# Reading an antibody interface on a winged helix-turn-helix regulator

The target, a winged helix-turn-helix transcriptional regulator from Campylobacterales: MSEKLIRSCCEKGSVLDEVLASLPSYEQVNELAMILQALSDPTRLKIVLALQRYEMCVGEIANMLKASPSNTSHQLKILRMAKIVTYKKEAQMYFYRLASQKVKTLISDLIRMNNGK

The starting antibody Fv: VH: QVQLVQSGAEVKKPGSSVKVSCKASGGDISDLALSWVRQAPGQGLEWMGGIDPILGTKNYAQKFQGRVTITADESTSTAYMELSSLRSEDTAVYYCARMEAWFDDDDNILAMELSIWGQGTTVTVSS VL: QSALTQPASVSASPGQSITISCTGTSSNLGEDEDVSWYQQHPGKAPKLLIFDVNRRPSGVSHRFSGSKSGNTASLTISGLQAEDEADYYCSSYTPSSGLVFGTGTKVTVL

Backbone model:
Amino acid sequence: MSEKLIRSCCEKGSVLDEVLASLPSYEQVNELAMILQALSDPTRLKIVLALQRYEMCVGEIANMLKASPSNTSHQLKILRMAKIVTYKKEAQMYFYRLASQKVKTLISDLIRMNNGK
Amino acid sequence: QVQLVQSGAEVKKPGSSVKVSCKASGGDISDLALSWVRQAPGQGLEWMGGIDPILGTKNYAQKFQGRVTITADESTSTAYMELSSLRSEDTAVYYCARMEAWFDDDDNILAMELSIWGQGTTVTVSS
Amino acid sequence: QSALTQPASVSASPGQSITISCTGTSSNLGEDEDVSWYQQHPGKAPKLLIFDVNRRPSGVSHRFSGSKSGNTASLTISGLQAEDEADYYCSSYTPSSGLVFGTGTKVTVL
């Protein structure tokens, strides 16, 4: 009987094949990464936490952050690009809220995870 | 407070057209997106279309495409909805409403609600 | 065909709570779709009651609350009062269909 070397983690096996078959697409992974990158900043996270309960205009958000309107708009742009917030224009003002129920659920889960510590 | 006041009731013959007006007061029509919704007797609400003068866009429900025209006149603070080729099933109350549209970064609409409604205009189509 | 499905009627006694369901498909009331609710008294224009799934405009009683799970949104009226007797409509927006309304629910206060 020929001696077989049994390889565990580096040989072709069902685990690697299963992982490759189950991974999201490159596009989906990049979208997830953008969301995480947008939320990893304390300033942007503070904006998102405030918007969880309220619509806020740029001026109100800037006041909360003690930041300039232009810096605040920049932070909001990052959140819009990540599809975390949505906006409406009313007269000369821009108002923001969370983009979807999925985002609201994600933020609630993050709060629960932090409180569970 | 913005208020929406609509034109009076109309009685029309089949095959004709109707033009319903919606005047904004307490605000500027050029700053308001508006939708038109109708309700046949004893029936539910049916969205017809809308206009966003800030974005310069108009959207029509597929059912009304080709028969409905929605316009706005900034100088009079008045929006209009015109429905052509009237049939008896077009008998309904026609409402204008302030459209609150929420956008993504590419200016696509993600959500819409109708915050302020006009009093309605009854249009009766009979021979 | 594109309408959201609601029960035709719901009734309860004053002080009770009722829940009105609004059911769609994944294409018109899925995870991403927002929901609004409108109240309409006989002979009157509709009034926005709930937006953004569960938020109340200024001046709307806290007795009205909204929720959404799967393809179903719900409006709950707690502490039912005589003035709550009206028709109730849900709505959602999609790029393909525009604003879609539910079939409507008549609430009767016994």

The site centres on target strands carrying T86 to E90 and F95 to R97, flanked by helices bearing the basic K77, R80, K102 and K104. Antibody residues take H: (heavy) or L: (light), target residues take no prefix, and numbering is sequential along each chain. Every structure and outcome here is a computed prediction, with no measurement behind it.

## 1. L:D32G

L:D32, in CDR-L1, forms a salt bridge with K102. What does glycine here do to binding?

Prediction: Nothing notable, so the starting design stays. Glycine only grazes S100 and K102, suggesting that this bridge contributes little.

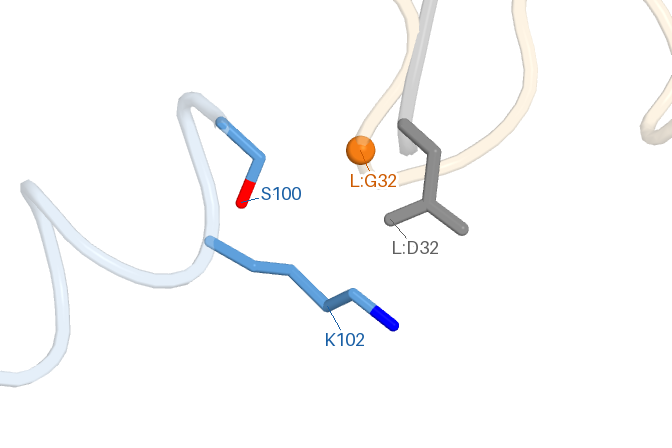
L:D32G beside S100 and K102, with the old side chain gray, the new residue orange and the target blue. Here and below, any dashes link polar atoms that lie close in one sampled model; only those that persist from model to model count as bonds in the text.

## 2. H:W102Q/H:D107Y

In CDR-H3, H:W102 nestles against E55, T86 to K88 and F95 to R97, while H:D107 hydrogen-bonds to Y87. Would glutamine and tyrosine tighten or loosen the grip?

Prediction: Loosen it greatly. No reliable pose emerges. Losing the broad indole ring is a plausible cause, though neither mutation is isolated.

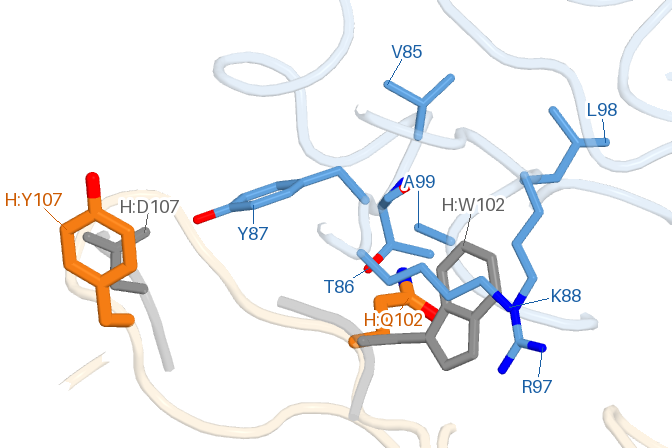
H:W102Q/H:D107Y overlaid on the earlier pose, near T86, Y87, K88 and R97.

## 3. H:R98K/H:W102N

H:R98, in CDR-H3, pairs with E90, and H:W102 covers the strands. Does binding rise with lysine and asparagine in their places?

Prediction: No, it falls sharply. The antibody cannot be placed with confidence. Lysine keeps the positive charge, so suspicion rests mainly on the lost tryptophan.

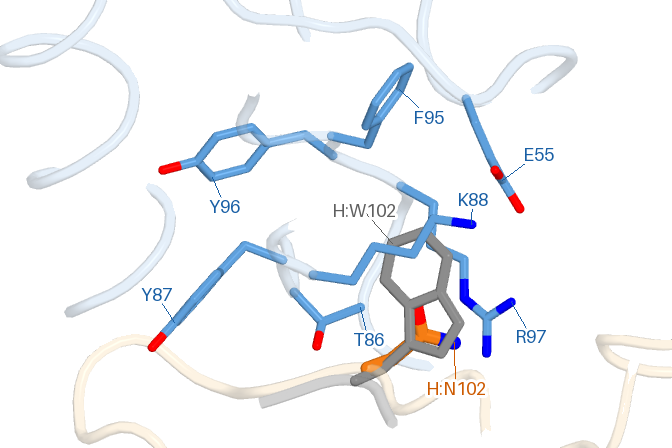
H:W102N overlaid on the earlier pose, among E55, Y87, F95 and R97.

## 4. H:F103H/L:R55Y

H:F103, in CDR-H3, rests against Y87 and hydrogen-bonds through its backbone to T86 and Y87. L:R55, in CDR-L2, bonds to the R53 backbone and touches Y54. What do histidine and tyrosine do to binding?

Prediction: It holds steady, and neither is kept. Histidine preserves the contacts, as suits bonds made by the main chain. Tyrosine finds the Q52 backbone and K104 instead, apparently an even trade.

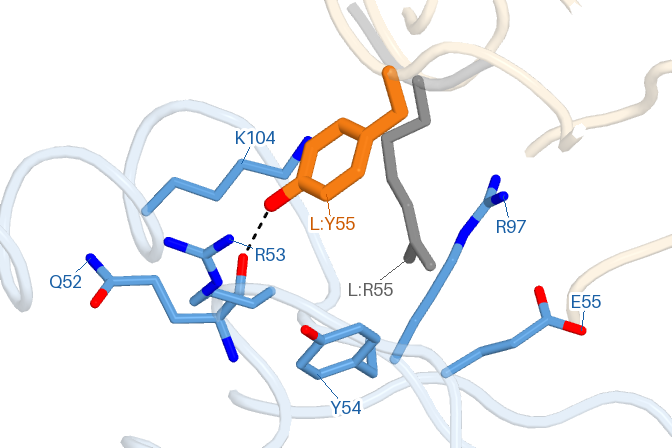
L:R55Y with Q52, R53, Y54 and K104.

## 5. H:W102D/L:F51H

H:W102 lies across the strands, while framework residue L:F51 brushes E55 and R97. Would aspartate and histidine tighten or loosen the grip?

Prediction: Loosen it severely, leaving no dependable pose. Even with K88 and R97 nearby, a small acid seems unable to replace a large aromatic surface.

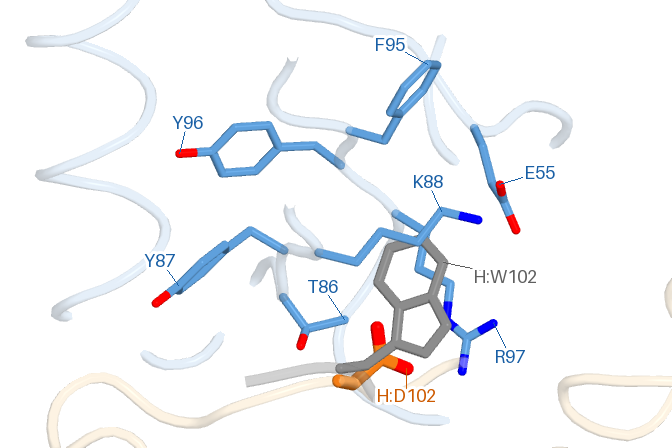
H:W102D overlaid on the earlier pose, with E55, K88, F95 and R97.

## 6. H:A101L

H:A101, in CDR-H3, only skims Y87 and K88. Does binding rise with leucine?

Prediction: Yes, it rises, and this becomes the best design so far. Leucine touches those residues just as lightly, so the contacts do not explain the gain.

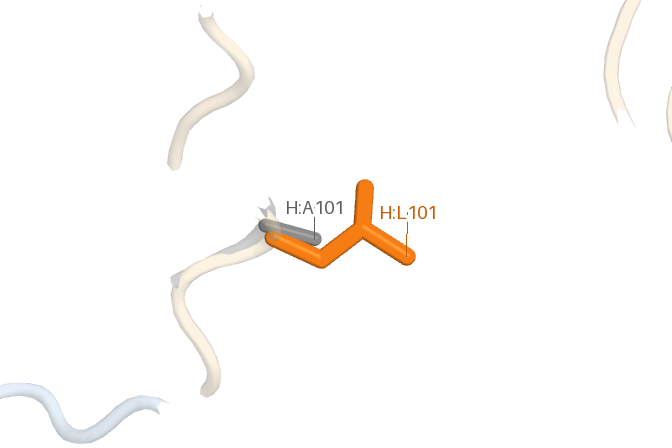
H:A101L, with no target residue near enough to draw.

## 7. H:L55M/L:D34N

H:L55, in CDR-H2, has no lasting target contact, while L:D34, in CDR-L1, bridges to R97. What do methionine and asparagine do to binding?

Prediction: They strengthen it, and both carry forward with H:A101L. Methionine just reaches Y87, while asparagine gives up the bridge and merely brushes R97. Perhaps R97, also paired with H:E113 and L:D52, can spare an acid, but either mutation could account for the gain.

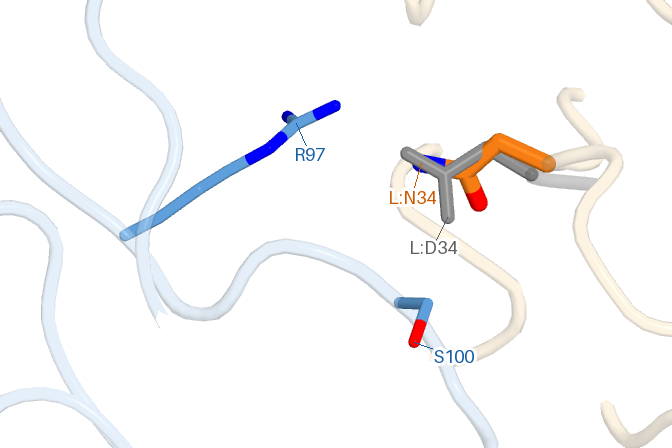
L:D34N beside R97 and S100.

## 8. H:L110M/L:D52K

H:L110, in CDR-H3, grazes T86. L:D52, in CDR-L2, forms salt bridges with R97 and K104. Would methionine and lysine tighten or loosen the grip?

Prediction: Loosen it drastically. No convincing pose is found. Placing a positive charge between basic target residues is the likelier culprit.

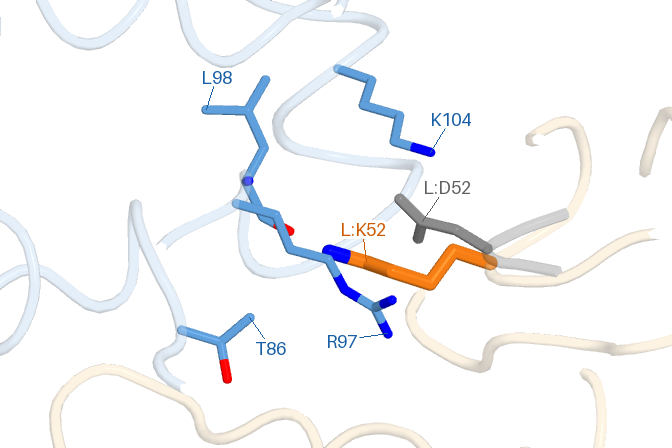
L:D52K overlaid on the earlier pose, near R97 and K104.

## 9. H:F103G/H:E113R

H:F103 lies along T86 and Y87, and H:E113, also in CDR-H3, pairs with R97. Does binding rise with glycine and arginine?

Prediction: No, it falls steeply, and the pose is uncertain. Arginine may repel R97, while glycine may slacken the backbone that meets the strand. We cannot separate these effects.

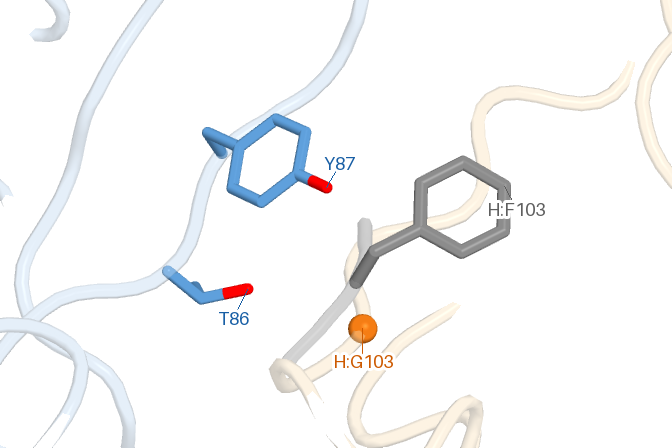
H:F103G with T86 and Y87.

## 10. H:I54V/H:W102D

H:I54, in CDR-H2, leans on K89, and H:W102 spans the strands. What do valine and aspartate do to binding?

Prediction: They weaken it greatly. The antibody sits differently, with aspartate bridging to K77 and valine against K89 and Q92 to Y94. Those contacts apparently cannot make up for the tryptophan's packing.

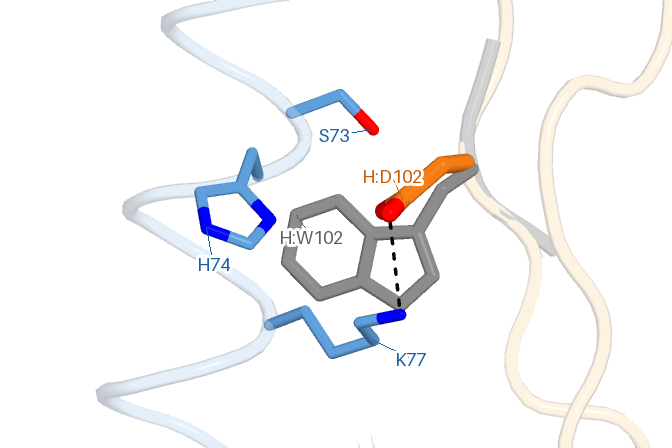
H:W102D near S73, H74 and K77, with the earlier antibody overlaid on the mutant's pose.

## 11. H:I54P/H:E100H

H:I54 touches K89. H:E100, in CDR-H3, bridges to K88 but sits near the acidic E90. Would proline and histidine tighten or loosen the grip?

Prediction: Tighten it, and both join the best design so far. Histidine lies against K88 and hydrogen-bonds to both K88 and E90, plausibly relieving repulsion. Proline keeps the K89 contact and adds a backbone hydrogen bond to it. Elsewhere, H:D31 gains a backbone bond with A91, and H:M55 settles against Y87 and K89. The credit belongs to the pair.

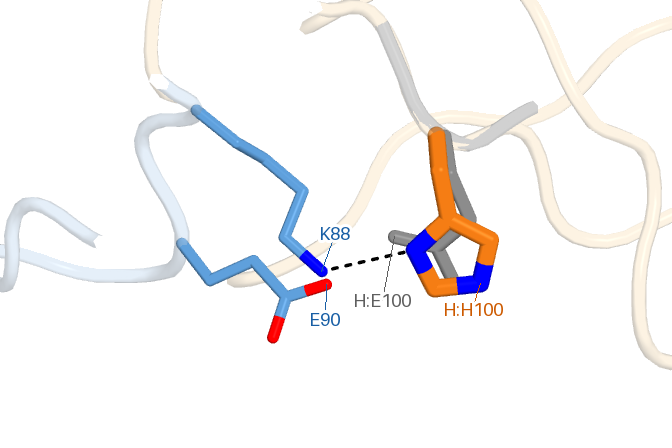
H:E100H with K88 and E90.

## 12. H:F103Y/L:F51L

H:F103 bonds to T86 and Y87, while L:F51 skims E55 and R97. Does binding rise with tyrosine and leucine?

Prediction: No, it stays flat, and neither is kept. Tyrosine retains the backbone bonds and Y87 packing, and leucine grazes R97. As histidine also suggests, the exact ring at H:103 seems unimportant.

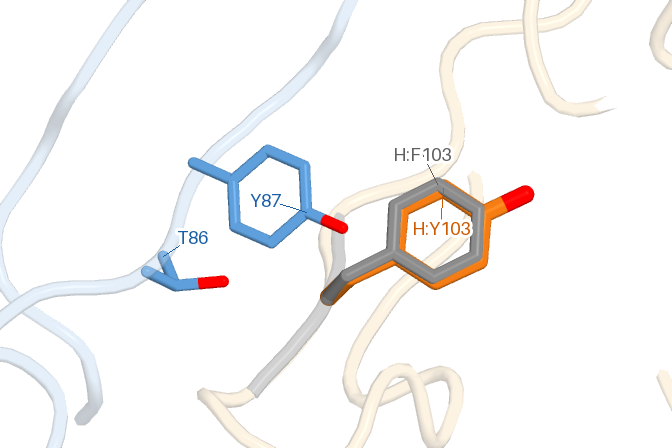
H:F103Y with T86 and Y87.

## 13. H:D107I

H:D107 hydrogen-bonds to Y87. What does isoleucine do to binding?

Prediction: Little, so aspartate stays. Isoleucine only brushes Y87, and H:H100 stops packing against K88. The hydrogen bond looks dispensable, which points further toward the tryptophan as the cause in mutant 2.

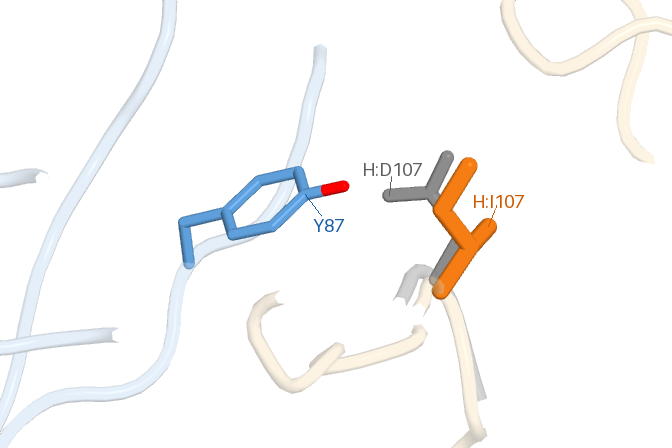
H:D107I beside Y87.

## 14. L:F51D/L:D52E

L:F51 lightly touches E55 and R97, and L:D52 pairs with R97 and K104. Would aspartate and glutamate tighten or loosen the grip?

Prediction: Neither, likely, and the pair is set aside. L:D51 makes no lasting contact. Glutamate loses a backbone hydrogen bond to K104 but keeps the salt bridges. Taken with mutant 8, this suggests that charge matters more than length at L:52.

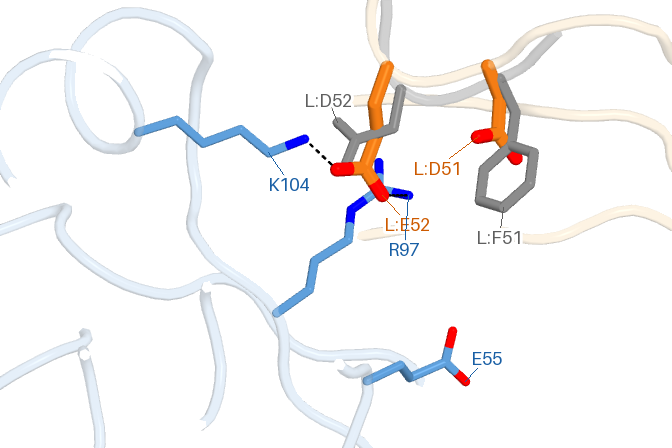
L:F51D/L:D52E with E55, R97 and K104.

## 15. H:D31F

H:D31, in CDR-H1, sits against the loop residue A91, their backbones hydrogen-bonded. Does binding rise with phenylalanine?

Prediction: No, it falls. Contact with A91 persists, but the hydrogen bond disappears, perhaps because the bulky ring shifts the backbones out of alignment.

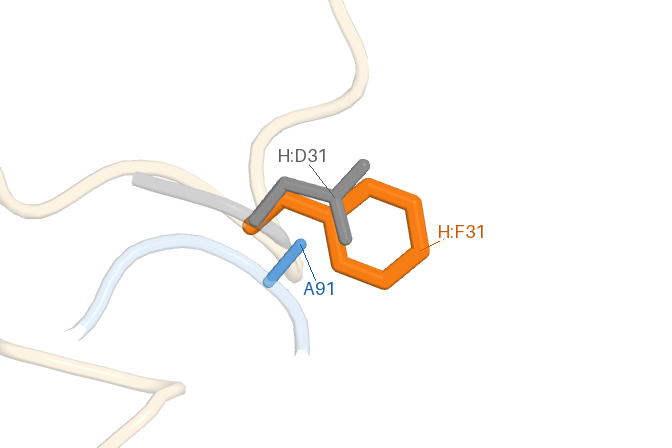
H:D31F beside A91.

## 16. H:A111V/L:R55H

H:A111, in CDR-H3, grazes R97, and L:R55 now only skims R53 and E55. What do valine and histidine do to binding?

Prediction: They weaken it. Valine still grazes R97, histidine has no lasting contact, and L:E31 gains a salt bridge with K102. These changes offer no clear explanation.

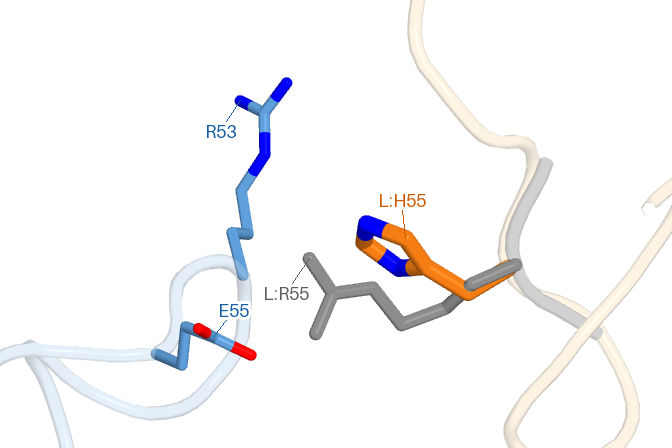
L:R55H with R53 and E55.

## 17. H:A111L

H:A111 lies just within reach of R97. Would leucine alone tighten or loosen the grip?

Prediction: Loosen it. Leucine only brushes T86 and R97, but L:D52 loses its R97 bridge and its backbone bond to K104, and H:H100 loses its bond to E90. New hydrogen bonds from L:N34 and L:D52 to Q101, and L:D32 packing against K102, apparently fail to compensate. Extra bulk here may disturb the surrounding interface, which would also fit mutant 16.

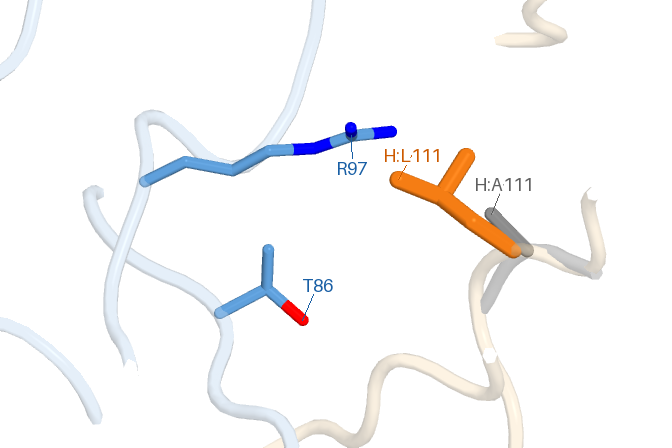
H:A111L with T86 and R97.

## What this target wants

The best design overall is mutant 11, which carries H:I54P/H:L55M/H:E100H/H:A101L/L:D34N and is predicted to bind far better than the start.

Its sequence: VH: QVQLVQSGAEVKKPGSSVKVSCKASGGDISDLALSWVRQAPGQGLEWMGGIDPPMGTKNYAQKFQGRVTITADESTSTAYMELSSLRSEDTAVYYCARMHLWFDDDDNILAMELSIWGQGTTVTVSS VL: QSALTQPASVSASPGQSITISCTGTSSNLGEDENVSWYQQHPGKAPKLLIFDVNRRPSGVSHRFSGSKSGNTASLTISGLQAEDEADYYCSSYTPSSGLVFGTGTKVTVL

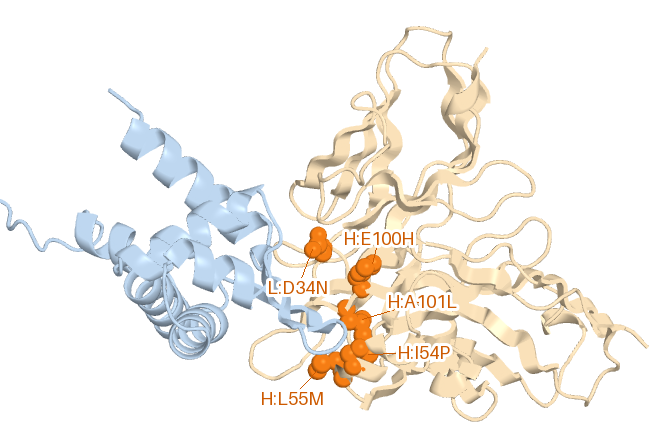
The final complex, with the target pale blue, the antibody pale orange and the mutated side chains as orange spheres.

Above all, the predictions favor tryptophan at H:102, spread across the target's strands. Beside it, H:103 supplies backbone bonds to T86 and Y87 and accepts phenylalanine, histidine or tyrosine. They also favor an acid at L:52 facing R97 and K104, and probably another at H:113. H:D105 pairs with K77 and R80, and H:R98 with E90, though neither is tested alone.

The predicted gains come with leucine at H:101, with methionine at H:55 alongside asparagine at L:34, and with proline at H:54 alongside histidine at H:100, which can hydrogen-bond to both K88 and E90. The polar contacts of L:D32 and H:D107 appear optional.

The predictions argue against smaller polar residues at H:102, phenylalanine at H:31 and enlarging H:A111. On the evidence of paired mutations, they also argue against positive charge facing R97, and possibly glycine at H:103.